Substitutions in a minibinder against a bacterial DUF2846 domain-containing protein

The starting design is a 76-residue helical minibinder that lays its first two helices, and the loop between them, against a bacterial DUF2846 domain-containing protein. All structures and effects on binding described here are computed, and none has been measured.

Target sequence: MATGGTLILERNSERDIKFRDMYVLVDDMPEENVLFGQSLEVPLAPGEHRLRITNRLFHDEATFTVHEGETVRFTGINVLKPGVLNLVAMASGGVVYKPVLERN

Starting binder sequence: SLEEEFHRAFVRFINAAQEKYPLHDAPEEVVQKFIFRLMVAVMASGPRSVEEFEAALEKHAEATLQRAIEEYRARQ

Co-folded model of the target and the binder:
């Protein structure tokens, strides 16, 4: 008998800076390091939840609702920012890659 | 577009670079600075093809990483 749904977080994008760690926090659950090529599967009660990813310097966060029997999927990416060839963006001296959540 | 090709080549190069350099153990700040400065150096060379872009990456990578490490150590 199902009593909720499932969150799946995957790291499988070709846009990923693959050798950098990604630490994943779901609600108040223990933080997990998810390496490129791995996935995290978390059973969750129905209702509103939070998913946070971080590389210890930057983070991204999403809120989502889980319905009974539902699977919610995200891809986590340490993504190289678009416009790497745009001199204005590069001249800002800013972050060149950061963790990003994409809902599937 | 040539921009999209350069972007993909850059990501491919950076992901492969850990085999030559110990990037997986480097502080996040060092890796961010390395990537930023390498992008600047390569684009300043004016590459007109993916082949020129990749050659510039190979030419500049080691020195760029060394400078980023040295600056980080100097701040500690």
């Amino acid at each position: 008998m199902a009593t909720g749904g499932t969150l799946i977080l995957e790291r499988n994008s070709e846009r990923d800076i693959k050798f950098r760690d990604m630490y994943v926090l779901v609600d108040d659950m223990p933080e997990e390091n998810v390496l490129f090529g791995q996935s995290l599967e978390v059973p969750l009660a129905p209702g509103e939840h939070r998913l946070r990813i971080t590389n210890r310097l930057f983070h991204d966060e999403a809120t989502f609702t889980v319905h009974e029997g539902e699977t919610v999927r995200f891809t986590g990416i340490n993504v190289l920012k678009p416009g790497v060839l745009n001199l204005v963006a590069m001249a800002s001296g800013g972050v060149v890659y950061k963790p990003v959540l994409e809902r599937n | 577009s040539l921009e999209e090709e350069f972007h993909r080549a850059f990501v491919r190069f950076i992901n492969a670079a850990q085999e030559k350099y110990p990037l997986h153990d480097a502080p996040e700040e060092v890796v961010q600075k390395f990537i930023f400065r390498l992008m600047v150096a390569v684009m300043a060379s004016g590459p007109r093809s993916v082949e020129e872009f990749e050659a510039a990456l190979e030419k500049h990578a080691e020195a760029t990483l060394q400078r980023a490490i040295e600056e980080y150590r100097a701040r500690q």

The target site consists mostly of loops. Binder helix 1 runs past target L85 and L80 to the loop around target F19, and the binder's connecting loop meets target R20. Helix 2 extends from R20 across target Y97, V96 and M90, while helix 3 reaches target L85. Each design is made from, and compared with, the best so far, called the incumbent.

Design 1 combines N to Y at position 15 with P to E at position 27, and scores below the incumbent. Binder N15 in helix 1 hydrogen bonds to the backbone of target D16 and K18, whereas loop residue P27 only grazes target R20. The variant cannot be placed reliably, and either the missing amide or a loop loosened by losing proline could be responsible.

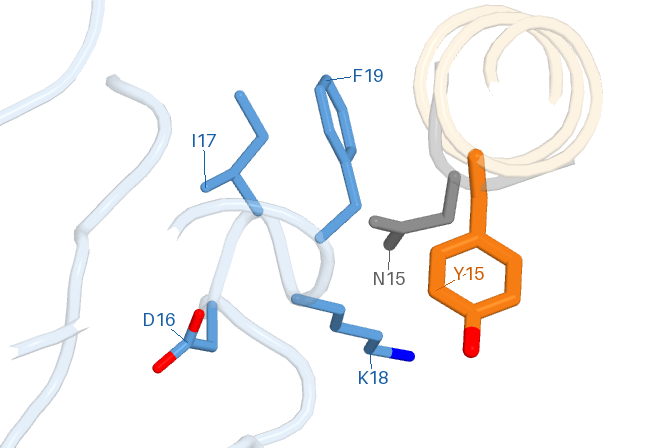
N to Y at position 15 beside target D16, I17, K18 and F19, with the old side chain gray, the new one orange and target residues blue. Only one of the repeated predictions is pictured each time, with dashes for its possible hydrogen bonds; the discussion ignores those that don't recur across predictions.

Design 2, with L to V at position 23 and I to R at position 35, underperforms severely in silico. Binder L23 in the loop rests against target F19, and I35 in helix 2 against target V96 and Y97. No dependable complex emerges. A charge on that nonpolar patch is plausibly costly, although the shorter loop side chain may contribute.

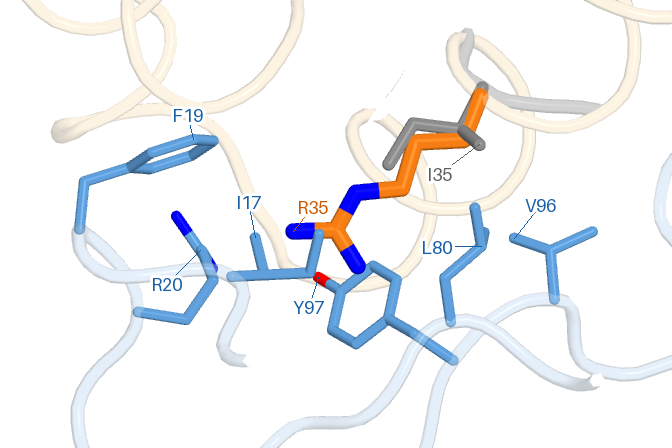
I to R at position 35, with the variant laid onto the earlier pose, near target F19, R20, V96 and Y97.

Design 3 changes I to R at position 14 and scores far below the incumbent. The isoleucine in helix 1 lies against target I17 and F19. With arginine the binding mode is uncertain, suggesting that this hydrophobic spot cannot accommodate a long, charged side chain.

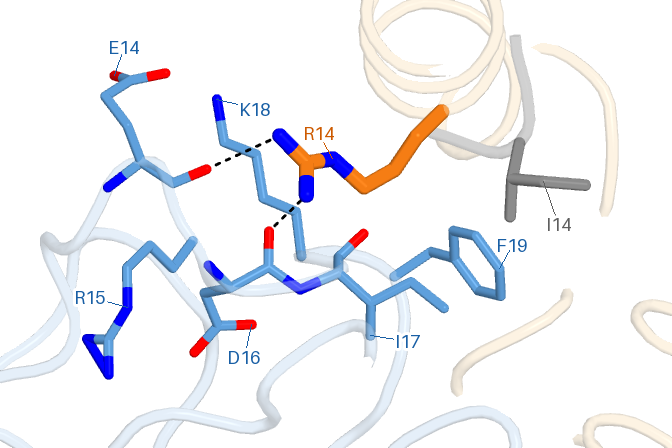
I to R at position 14, facing the target loop from E14 to F19.

In design 4, N to W at position 15 underperforms in silico. The model finds no convincing placement for the binder. Because this substitution stands alone, it suggests that a bulky indole cannot replace the compact amide that bonds to the backbone of target D16 and K18.

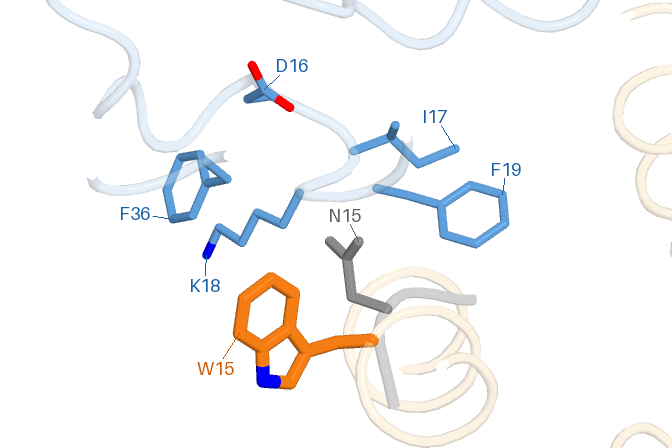
N to W at position 15 near target D16, K18 and F19.

Design 5 pairs L to P at position 2 with M to F at position 39 and scores about level with the incumbent, which is retained. Position 2 stays clear of the target with either residue. In helix 2, M39 touches target V84 and M90, while the phenylalanine touches G83 and V84. Binder F6 and M43 lose target L85, and binder E28 fits less closely against target N55, with no evident net cost.

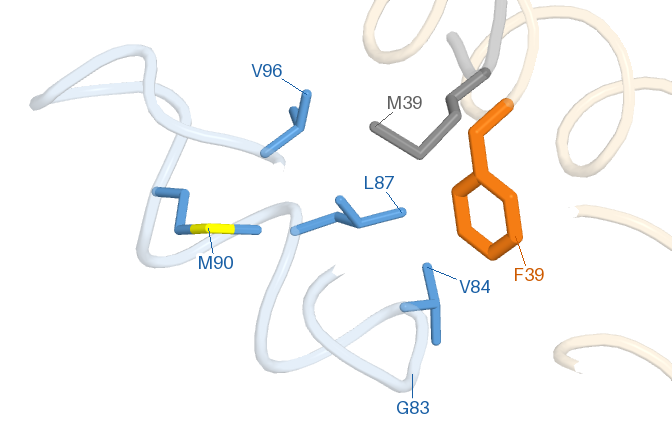
M to F at position 39 near target G83, V84 and M90.

With N to L at position 15 and F to L at position 36, design 6 scores far below the incumbent. Leucine cannot make the side-chain hydrogen bonds of binder N15, and it offers less surface than binder F36 in helix 2, which covers target M90 and V96. The complex is poorly defined, and the two effects cannot be separated.

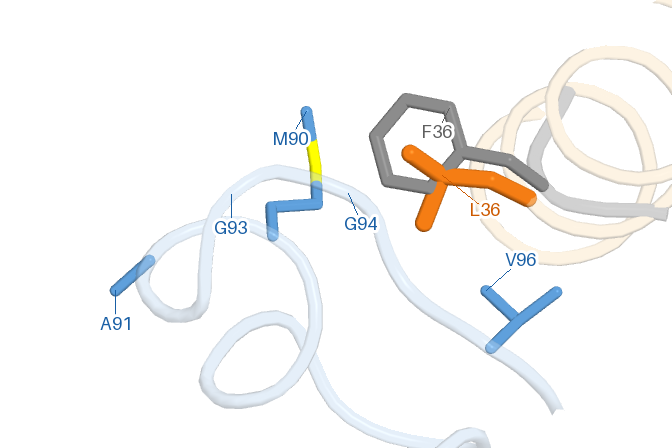
F to L at position 36 near target M90, G94 and V96.

Design 7, I to A at position 14, scores much the same as the incumbent and is not adopted. Alanine gives up target I17 and only brushes F19. The isoleucine's contacts therefore seem dispensable, so the penalty for arginine here more likely reflects added charge or length.

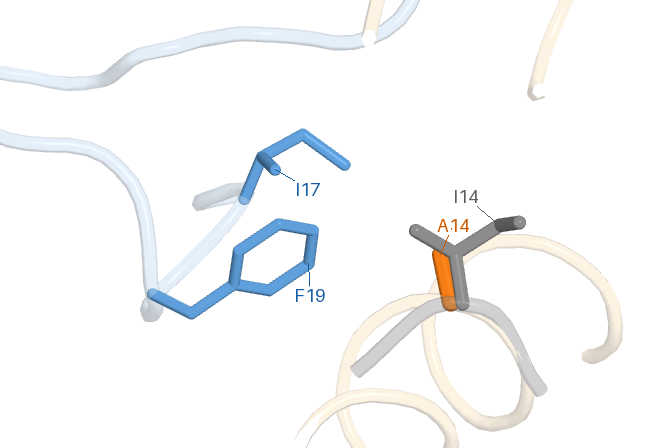
I to A at position 14 beside target I17 and F19.

Design 8 changes H to V at position 24 and outperforms the incumbent in silico. The histidine in the binder's loop has only marginal contact with target F19 and R20, whereas the valine's backbone hydrogen bonds to R20. Since the bond comes from the main chain, valine may help by favoring a suitable loop shape. Binder Q32 gains contact with target V96, while binder V31 loses target F19 and binder M43 loses target L85. This design becomes the incumbent.

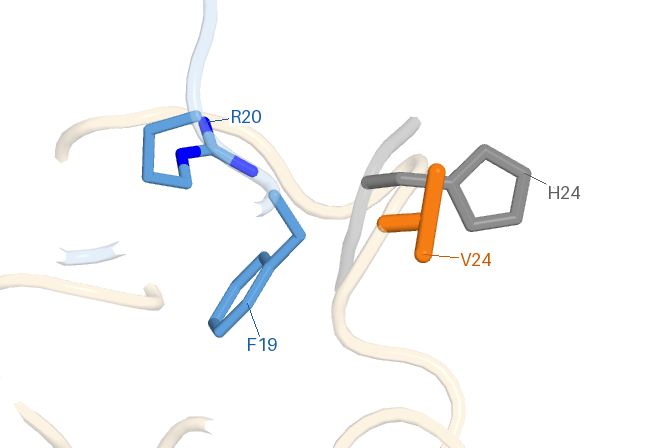
H to V at position 24 beside target F19 and R20.

L to A at position 23 leaves design 9 scoring below the new incumbent. The leucine both covers target F19 and makes a backbone hydrogen bond to target R20, and alanine keeps neither interaction. A large nonpolar side chain here probably holds the loop where its backbone can reach the arginine.

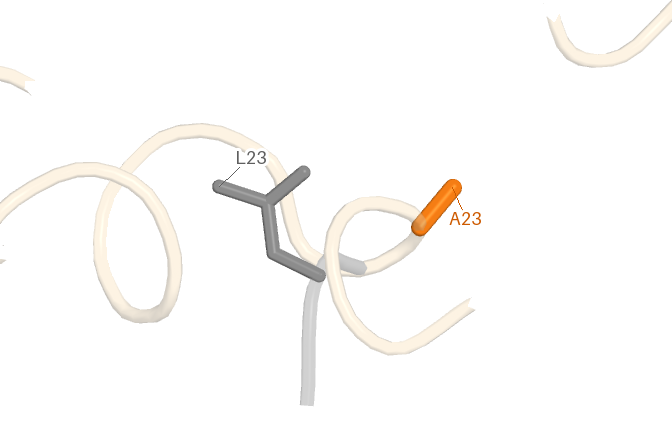
L to A at position 23, with the old binder laid onto the new pose and no target residue close enough to draw.

Design 10 carries V to A at position 11 and N to S at position 15, and it underperforms by a wide margin in silico. Binder V11 in helix 1 touches target L80, and alanine offers less surface. Serine is polar but may be too short to bridge the backbone of target D16 and K18. The variant has no trustworthy pose to distinguish these explanations.

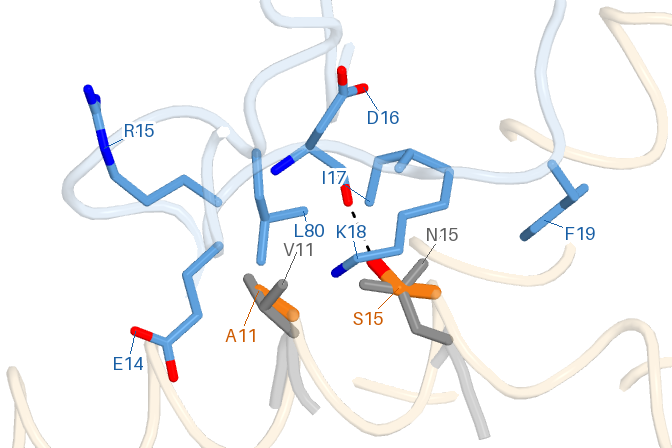
V to A at position 11 and N to S at position 15 near target D16, K18 and L80.

Design 11 makes two substitutions, A to L at position 26 and E to D at position 28, and scores below the incumbent. The backbone bond from binder A26 to target R20 dwindles to a glancing contact. Binder E28, early in helix 2, forms a salt bridge with R20 and hydrogen bonds to target N55 and Y97. Aspartate retains the salt bridge and a contact with target L57 but loses both hydrogen bonds. Reach thus appears to matter alongside charge, although the loop substitution may share the cost.

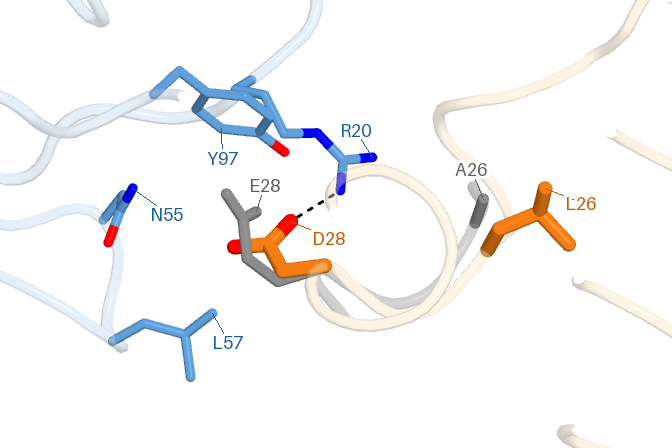
A to L at position 26 and E to D at position 28 near target R20, N55, L57 and Y97.

For design 12, V to M at position 11 and V to N at position 31 together score far below the incumbent. Binder V11 touches target L80, and V31 in helix 2 sits against target R20 and Y97. The variant's position on the target is unresolved. Asparagine may suit the tyrosine ring poorly and is a weak helix former, but the methionine cannot be ruled out.

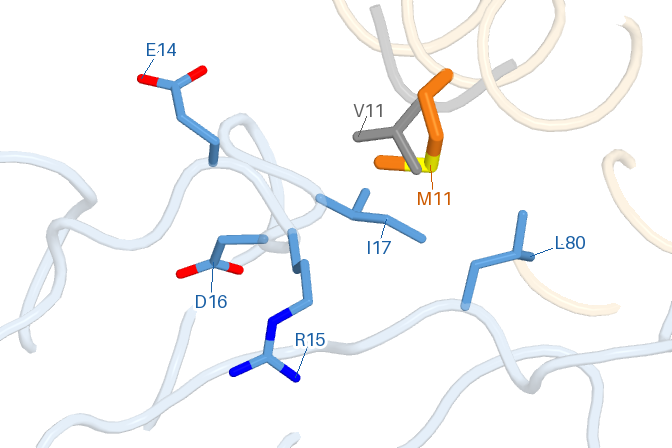
V to M at position 11 near target R15, I17 and L80.

Design 13 joins F to N at position 10 with E to A at position 28 and underperforms sharply in silico. The asparagine in helix 1 still reaches target L80. Alanine stays against target N55 and L57 but loses the salt bridge to R20 and the hydrogen bonds to N55 and Y97. The backbone bonds from binder L23 and A26 to R20 also disappear, as does a bond from binder H7 to target L80. The glutamate may organize the network around R20, though removal of the aromatic ring confounds that reading.

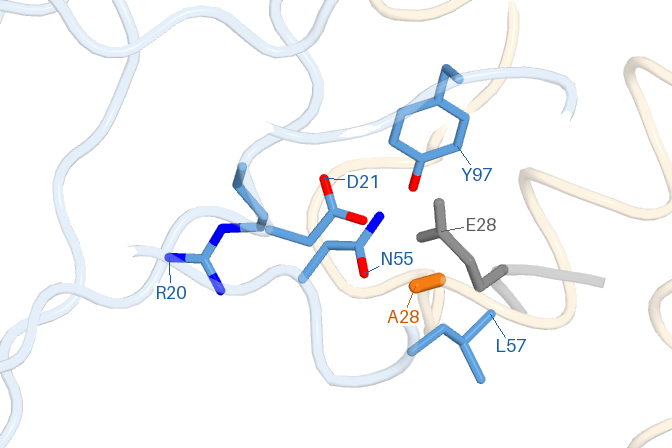
E to A at position 28 near target R20, N55, L57 and Y97.

Design 14, with N to Q at position 15 and L to I at position 23, scores below the incumbent. Isoleucine preserves the leucine's interactions with target F19 and R20. Glutamine still touches target K18 but forms neither backbone hydrogen bond, and binder H7 and V11 lose interactions with target L80. The longer amide is the likelier cause, consistent with a site that fits asparagine closely.

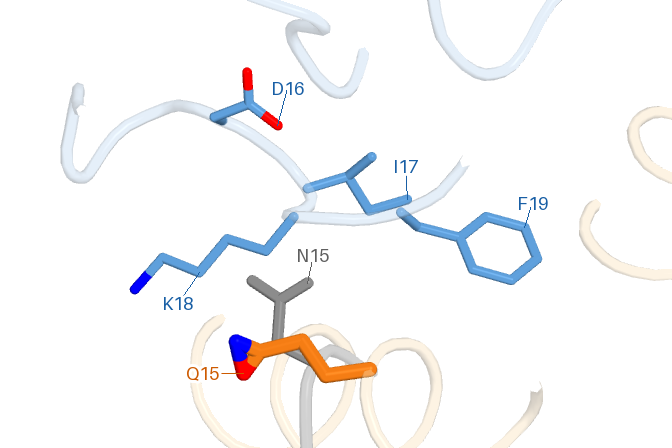
N to Q at position 15 beside target D16, I17, K18 and F19.

Design 15 introduces F to M at position 6 and D to Q at position 25, and scores far above the incumbent. Binder F6 has no persistent contact in the incumbent, whereas methionine reaches target L85. Binder F10 also gains L85, and binder H7 adds a hydrogen bond to the backbone of target K81. The flexible methionine may let helix 1 seat better. Position 25 remains off the target, but removing its charge could influence the loop, so neither substitution earns sole credit. Both are carried forward.

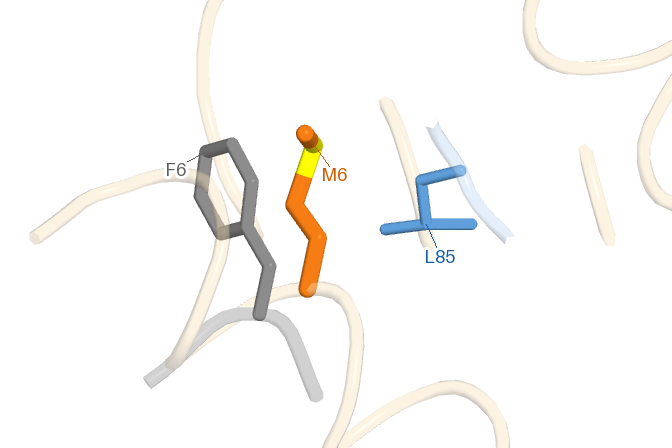
F to M at position 6 beside target L85.

In design 16, M to W at position 39 underperforms in silico. The incumbent's M39 touches target L85 and L87, while tryptophan keeps only L85. Helix 1 also loses the contacts of M6 with target L85 and I14 with target I17, along with the bond from H7 to target K81. Phenylalanine was tolerated here in an earlier background, so the larger indole may exceed the available room.

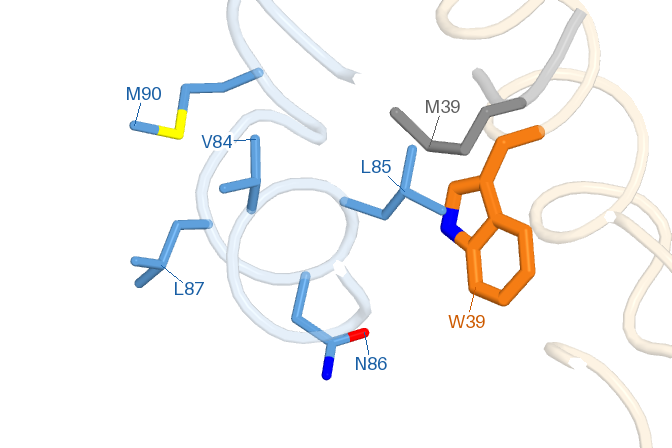
M to W at position 39 near target V84, L85, L87 and M90.

Design 17 changes Q to L at position 18 and scores below the incumbent. The glutamine in helix 1 lies against target F19, but leucine only skims target I17, F19 and R20. Binder I14 and L23 also lose F19, and binder E28 loses its bond to target N55. Despite a few new contacts elsewhere, the branched side chain appears to disturb the fit around the ring.

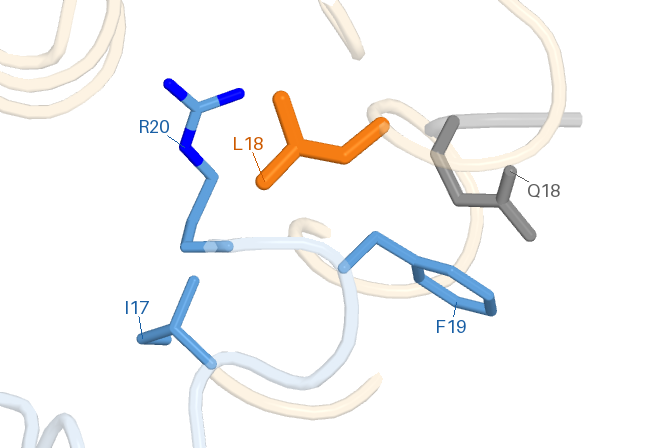
Q to L at position 18 near target I17, F19 and R20.

With L to H at position 23 and A to G at position 26, design 18 underperforms heavily in silico. Glycine maintains the backbone bond to target R20, but histidine holds neither target F19 nor R20. This echoes the result with alanine at position 23, although glycine's flexibility may add to the penalty.

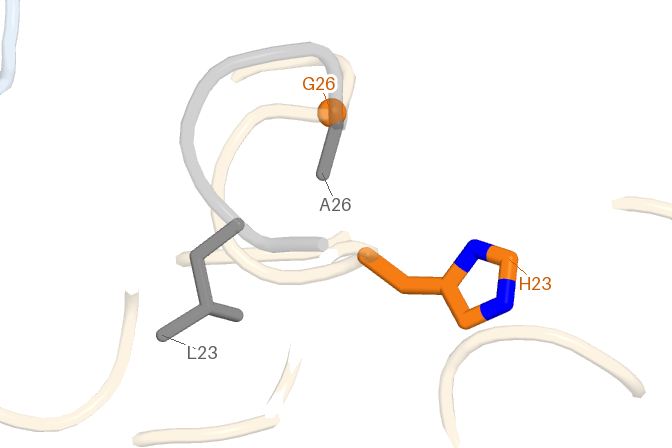
L to H at position 23 and A to G at position 26, with the old binder laid onto the new pose and no target residue near enough to draw.

Design 19 combines V to L at position 11 with M to A at position 39, and outperforms the incumbent in silico. Leucine touches target R15 and L80, as valine does, while alanine trades the methionine's contacts with target L85 and L87 for slight ones with V84 and L85. Binder I14 shifts from target I17 to L80, and binder F36 gains target G94. Less bulk at position 39 may let the helices settle, but the contacts do not clearly explain the gain or assign it to one substitution. Both are kept.

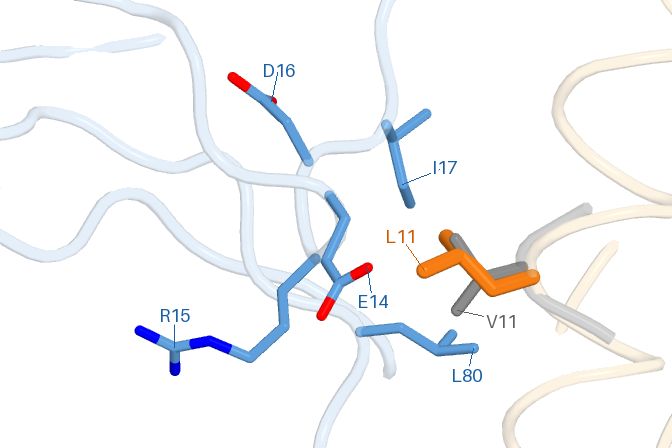
V to L at position 11 near target R15, I17 and L80.

Design 19 is the best overall. It scores far above the starting design, has a confidently predicted interface, and differs from the start by M6, L11, V24, Q25 and A39.

Final binder sequence: SLEEEMHRAFLRFINAAQEKYPLVQAPEEVVQKFIFRLAVAVMASGPRSVEEFEAALEKHAEATLQRAIEEYRARQ

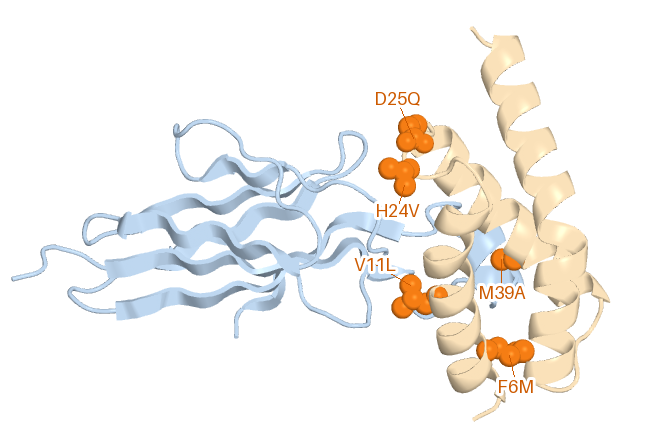
The final complex, with the target pale blue, the binder pale orange and side chains that differ from the start as orange spheres.

Against this target, the predictions favor precise polar contacts set among hydrophobic ones. Binder position 15 is best served by asparagine, which bonds to the backbone of target D16 and K18. Position 28 favors glutamate, long enough to join target R20, N55 and Y97. The loop should offer R20 backbone bonds from positions 23, 24 and 26, with leucine at 23 and valine at 24 joining glutamine at 18 around target F19.

Toward target L80 and L85, the favored binder presents nonpolar F10 and L11, with H7 bonding to the backbone of target L80 and K81. Binder M6 belongs to a favorable pair, although it is not among the final interface contacts. Binder V31, I35 and F36 cover the target's Y97, V96 and M90 patch, but evidence for each comes only from paired substitutions. Alanine is tolerated at positions 14 and 39. The predictions disfavor arginine at 14, tryptophan at 15 or 39, leucine at 18 and alanine at 23. Less certainly, they also weigh against shortening position 28 or placing polar side chains at 10, 23, 31 and 35.